Reshaping a small binder against a bacterial single-stranded DNA-binding protein

The binder covers a stretch of beta strands on the single-stranded DNA-binding protein from Bacteroidota, where greasy side chains lie among polar and charged ones. It has 67 residues and meets this surface with its first two helices. All structures and binding effects here are computed, not measured.

Target sequence: MEIIGRVTKDAQVRKLKDGRELVAFSIAINDHYKTKSGEKREETTYINCSYWVNVKAAELIRKGGIVSLFGRIGLNAYKSMDGDFHAHLTFHVNAFKVIAQQKKGTAKEYQPVSAGADNDDLPF

Starting binder: GPDDEDDEAIRRAFLSLVRTARRLLRRTGDRREFRRVIRKIMELAEELGMYDLAREVEREFREFERQ

Predicted complex (target, then binder):
Amino acid sequence: MEIIGRVTKDAQVRKLKDGRELVAFSIAINDHYKTKSGEKREETTYINCSYWVNVKAAELIRKGGIVSLFGRIGLNAYKSMDGDFHAHLTFHVNAFKVIAQQKKGTAKEYQPVSAGADNDDLPF
Amino acid sequence: GPDDEDDEAIRRAFLSLVRTARRLLRRTGDRREFRRVIRKIMELAEELGMYDLAREVEREFREFERQ
């Protein structure tokens, strides 16, 4: 399965208790369509991604970059410390390609709206 | 009560997962992956004891498969 999206924050290396390491990041996937009345609609899907093959991939998966990801959909469901229930689609990345990078030193202008309902703007 | 609100929040979250999975299927055409993901969502609903929700997820899946 291939998905394509914009990286929302620089990828980070995470180390598990058992010593395994992974590259963690999130992408935004935008969908545009028109209703029957001709009204334009936009939907954004945020997906938390993990890549286990090579931690050096974190150097390539940068905020604002466009990536193509090959892998499988997973699920994560949990109850937060506040008691709120959360459920998210995840993506286990087997292979990736960087389609485009954001220019160095130039910040991409964001829409001011947060990507999700968690403690970080665009976290996992 | 608060338990009723929790059940409604869980229901909304699971139905949002189904809608997201349908969008990804439309982009990719990967019906096998869609079936696998929907089955996982149904299993989670059953583990929570929310059998009506699991049946609703199954209905959403069957309606999409006919398209």

Every design makes substitutions in the incumbent, the best binder so far, and is compared with it.

What is the predicted binding outcome of isoleucine 10 to valine with phenylalanine 14 to leucine?

Result: An improvement, and both are carried forward. These first-helix side chains shrink but stay hydrophobic, and both still touch the target's Phe85. Less bulk may fit better around that ring, though neither substitution is tested alone.

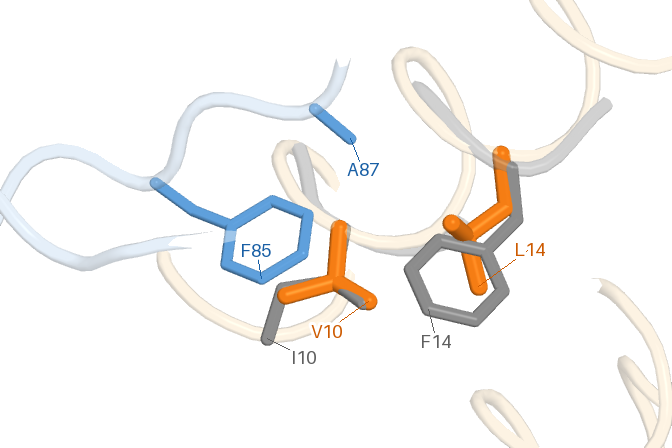
Substitutions to Val10 and Leu14 near the target's Phe85 and Ala87, with old side chains gray, new ones orange and target residues blue. Only one of the repeated predictions is pictured each time, with dashes for its possible hydrogen bonds; the text follows the consensus of the predictions, so the two can differ.

Does alanine 9 to lysine with isoleucine 41 to alanine reduce predicted binding?

Result: Yes, it does. Ala9 only grazes the target's Phe85, and Ile41 its Leu75; neither replacement makes steady contact. The binder's Leu14 also leaves Phe85 for Leu75, suggesting a shifted fit.

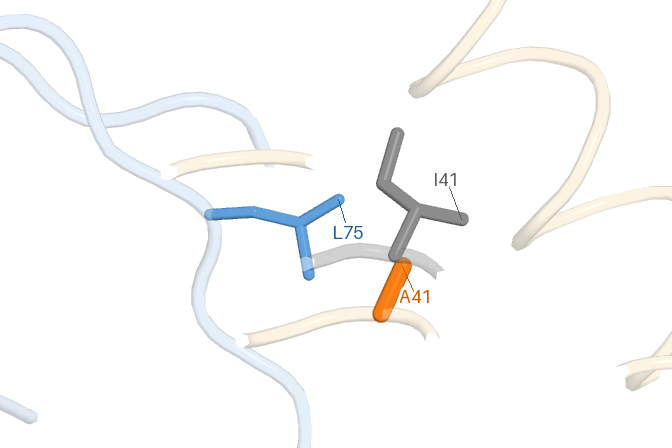
Isoleucine 41 to alanine, near the target's Leu75.

Is aspartate 30 to serine with leucine 44 to asparagine likely to strengthen binding?

Result: No, it probably weakens it greatly. Loop position 30 brushes the target's Met1 either way. On the second helix, Leu44 rests against the target's Leu75, which Asn44 hardly reaches. A polar amide may suit that greasy spot poorly.

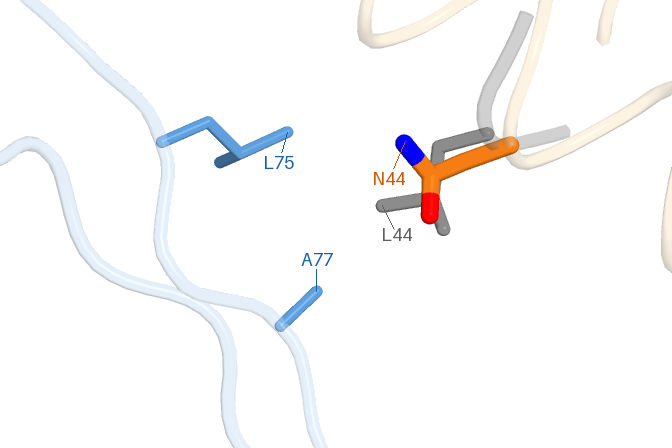
Leucine 44 to asparagine, near the target's Leu75 and Ala77.

Can you say whether valine 10 to phenylalanine with leucine 24 to valine raises predicted binding?

Result: It doesn't; it lowers it sharply. Phe10 adds contact with the target's Lys79, but the shorter Val24 keeps only Ile73 of the target's Ile47 and Ile73 pair. Lost hydrophobic reach or crowding at position 10 could be responsible.

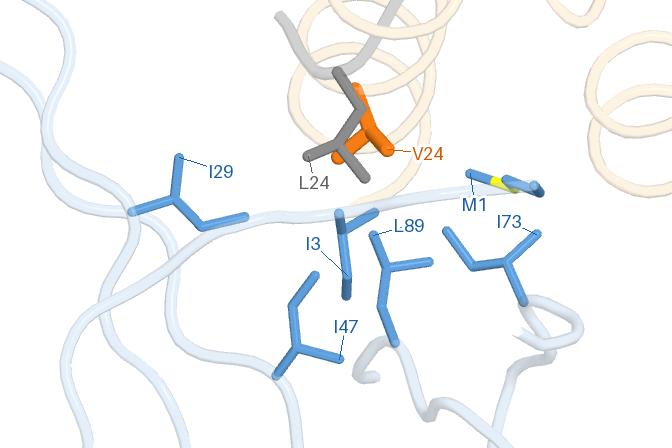
Leucine 24 to valine, among target residues including Ile47, Ile73 and Leu89.

If the incumbent acquires leucine 17 to phenylalanine and leucine 44 to valine, which way would binding move?

Result: Far downward, most likely. Phe17 keeps leucine's target neighbors, Leu75, Ala87, His88 and Leu89, while Val44 touches Leu75 and Ala77. The binder's Leu14 and Arg27 lose contacts, so the larger ring may be nudging the first helix out of place.

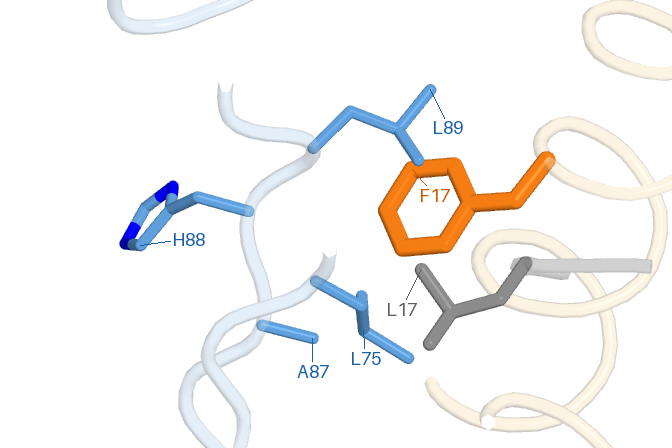
Leucine 17 to phenylalanine, beside the target's Leu75, Ala87, His88 and Leu89.

What is the computed binding outcome of arginine 23 to phenylalanine with arginine 36 to isoleucine?

Result: A reduction. Phe23 touches more of the target but cannot reproduce arginine's salt bridge to Glu43 or hydrogen bond to Thr45. Ile36 removes a like-charge encounter with the target's Arg72, but also a hydrogen bond to its Ile73 backbone. The lost polar bonds plausibly outweigh the gains.

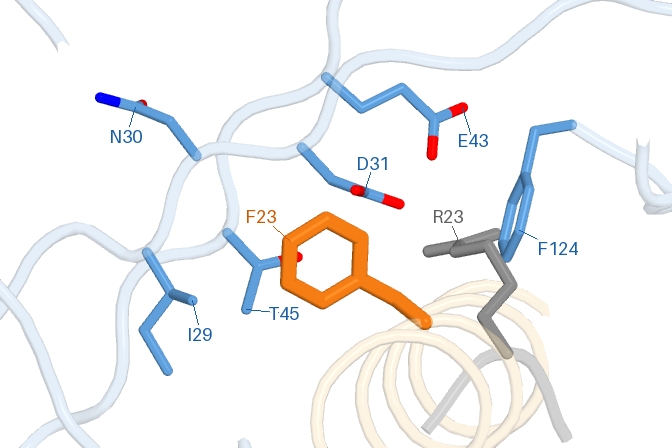
Arginine 23 to phenylalanine, near the target's Ile29, Asp31, Glu43 and Thr45.

Does threonine 20 to glycine with leucine 44 to valine reduce predicted binding?

Result: No, it increases it, and both join the incumbent. Gly20 largely gives up the target's Leu89, and Val44 only skims its Leu75, but the binder's Lys40 and Ile41 now settle against Leu75. Smaller side chains may let the helices reseat. Val44's showing here also casts suspicion on Phe17 in the earlier pairing.

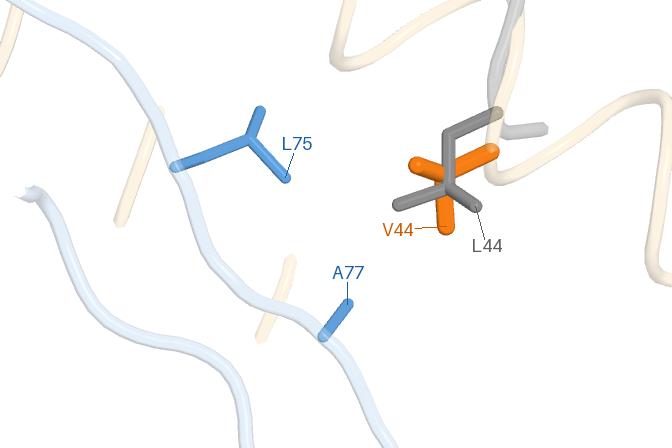
Leucine 44 to valine, near the target's Leu75 and Ala77.

Is leucine 17 to proline with arginine 35 to glutamate likely to strengthen binding?

Result: No, it is probably neutral. Pro17 loses the target's His88 but keeps Leu75, Ala87 and Leu89, and position 35 has no steady target contact either way. Proline usually strains a helix, yet its compact, nonpolar ring seems tolerated.

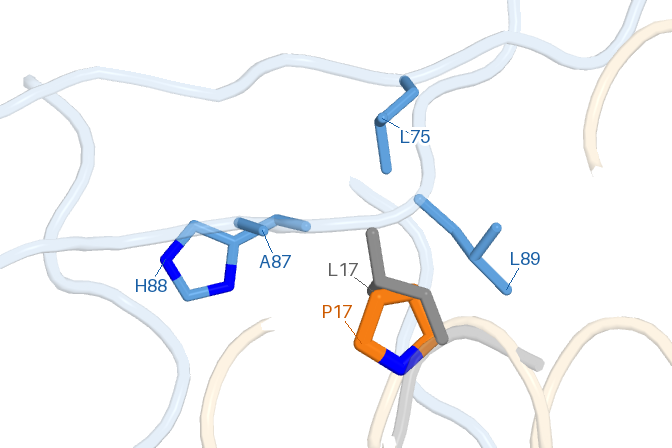
Leucine 17 to proline, beside the target's Leu75, Ala87, His88 and Leu89.

Can you say whether glutamate 33 to leucine with valine 37 to threonine raises computed binding?

Result: It doesn't; it lowers it greatly. Leu33 still touches the target's Met1 and Ile73 but forfeits a salt bridge to Arg72 and a hydrogen bond to the Ile73 backbone. Thr37 loosens valine's contact with Ile73, perhaps because a hydroxyl is unwelcome there.

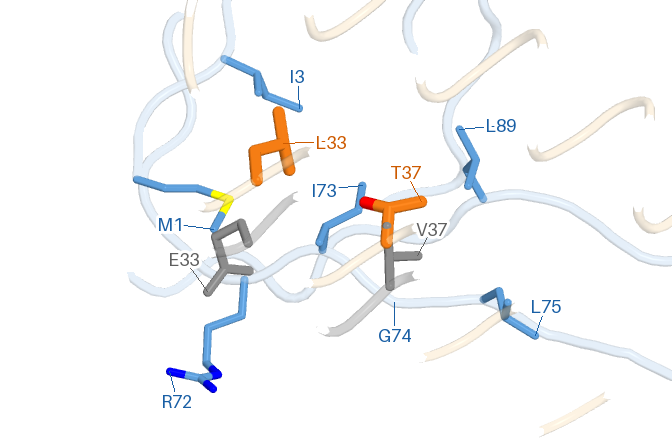
Substitutions to Leu33 and Thr37, near the target's Met1, Arg72 and Ile73.

If the incumbent acquires glycine 1 to serine and alanine 9 to lysine, which way would binding move?

Result: Probably nowhere. Position 1 stays clear of the target, and Lys9 merely grazes its Asp84, apparently too fleetingly for the opposite charges to matter.

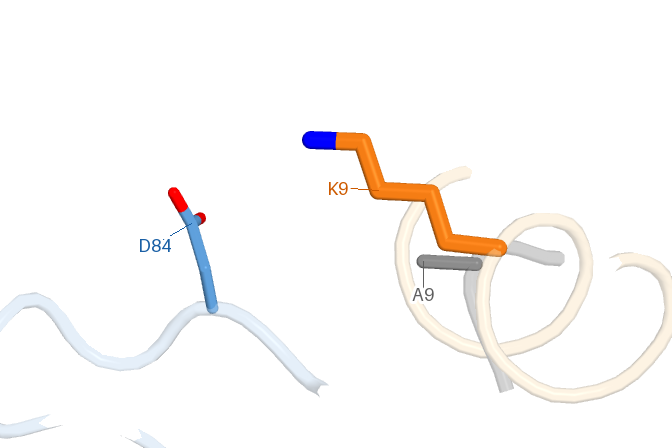
Alanine 9 to lysine, near the target's Asp84.

What is the predicted binding outcome of arginine 19 to alanine with glutamate 58 to aspartate?

Result: No meaningful shift. Neither position, on the first and third helices respectively, holds a steady target contact before or after.

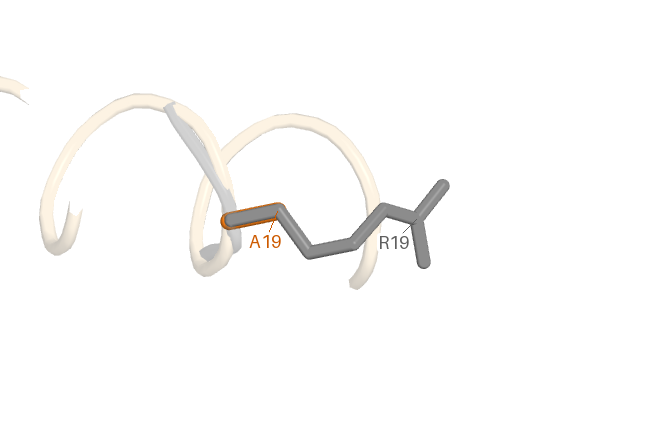
Arginine 19 to alanine, with no target residue close enough to draw.

Does glutamate 33 to serine with isoleucine 41 to alanine reduce predicted binding?

Result: No, it holds. Ser33 drops the bonds to the target's Arg72 and Ile73, and Ala41 only brushes its Leu75, while the binder's Arg23 gains a salt bridge to the target's Asp31. Glu33's bonds thus look dispensable, so their loss alone hardly explains the Leu33 design. Ala41 and Lys9 have each now appeared in a neutral design, leaving their joint decline unexplained.

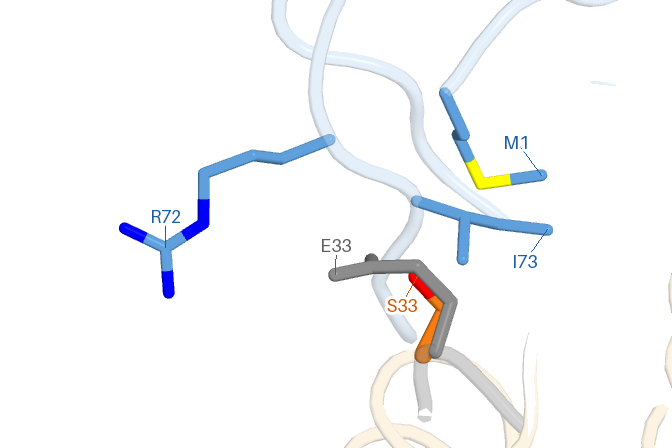
Glutamate 33 to serine, near the target's Met1, Arg72 and Ile73.

Is leucine 14 to phenylalanine with threonine 28 to tryptophan likely to strengthen binding?

Result: No, it probably weakens it severely. Phe14 touches the target's Phe85 as leucine does. Where Thr28 makes only glancing contact, Trp28 lies against the target's Glu2, Ile3, Ile4 and Ile29 and hydrogen-bonds to the Glu2 backbone. These added contacts do not explain the decline; bulk at either position might.

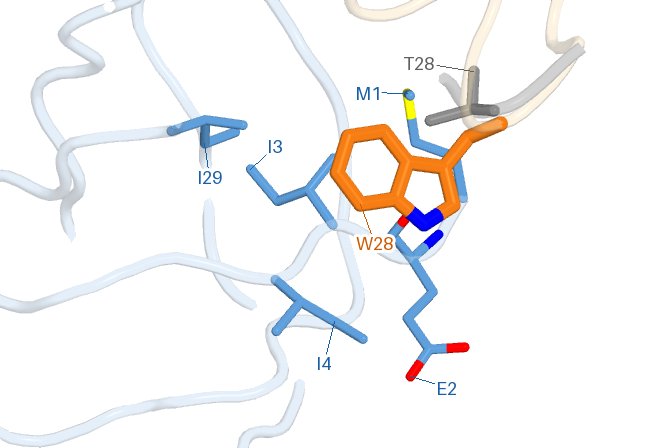
Threonine 28 to tryptophan, beside the target's Met1, Glu2, Ile3, Ile4 and Ile29.

Can you say whether aspartate 6 to glutamate with lysine 40 to arginine raises predicted binding?

Result: It doesn't; binding is flat. The longer Glu6 reaches a new salt bridge with the target's Lys79, and Arg40 leans on its Leu75 as lysine does. A charge pair at the edge may gain little over contact with water.

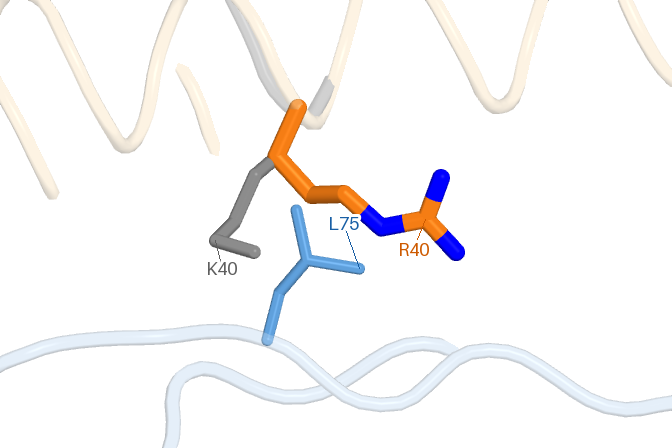
Lysine 40 to arginine, beside the target's Leu75.

If the incumbent acquires leucine 14 to glutamate and leucine 17 to glutamine, which way would binding move?

Result: Steeply downward, most likely. The leucines cover the target's Phe85, Leu75, Ala87 and Leu89; with both replaced, the binder has no reliably predicted placement. Burying charged and polar groups against this greasy patch is presumably costly.

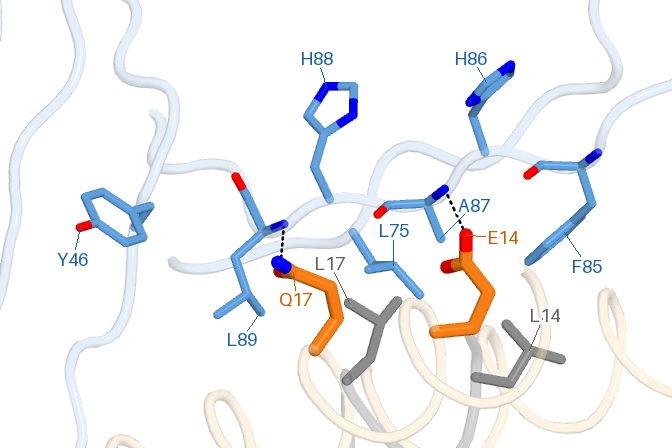
Substitutions to Glu14 and Gln17, near the target's Leu75, Phe85, Ala87 and Leu89.

What is the computed binding outcome of phenylalanine 34 to valine with leucine 48 to glutamine?

Result: An improvement, and both are kept. Val34 brushes the target's Met1, where phenylalanine has no steady contact, and Gln48 retains leucine's contact with Phe85. The binder's Val44 now nestles against the target's Ala77 and Phe85, suggesting a reseated second helix, though neither substitution can take sole credit.

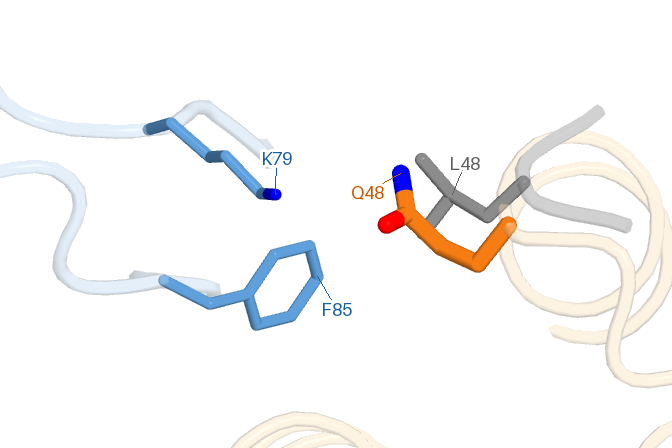
Leucine 48 to glutamine, near the target's Lys79 and Phe85.

This design is the overall best, predicted to bind far better than the starting binder. It carries Val10, Leu14, Gly20, Val34, Val44 and Gln48.

Final binder: GPDDEDDEAVRRALLSLVRGARRLLRRTGDRREVRRVIRKIMEVAEEQGMYDLAREVEREFREFERQ

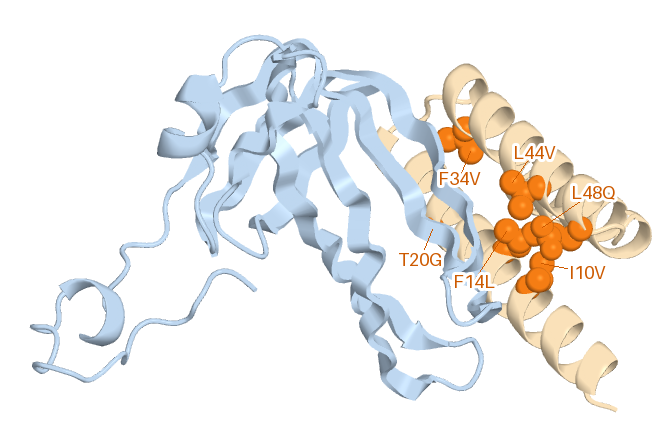
The final complex, with the target pale blue, the binder pale orange and side chains that differ from the start as orange spheres.

The predictions favor modestly sized nonpolar side chains over this target's greasy strands: binder Val10, Leu14 and Val44 around its Phe85, Leu17 against its Leu75, Ala87 and Leu89, and Leu24 and Val37 at its Ile73. At the polar border, they favor keeping the binder's Arg23 and Arg27 opposite the target's Asp31, with Arg23 also reaching Glu43 and Thr45, and Arg36 bonded to the Ile73 backbone. Glycine at binder position 20 and glutamine at 48 fit well.

Because substitutions come in pairs, the cautions are inferences. The predictions argue against large aromatics at binder positions 10, 14, 17, 23 and 28, against shortening Leu24, and against polar groups at 14, 17, 37 and 44. Extra contacts alone do not bring better predicted binding.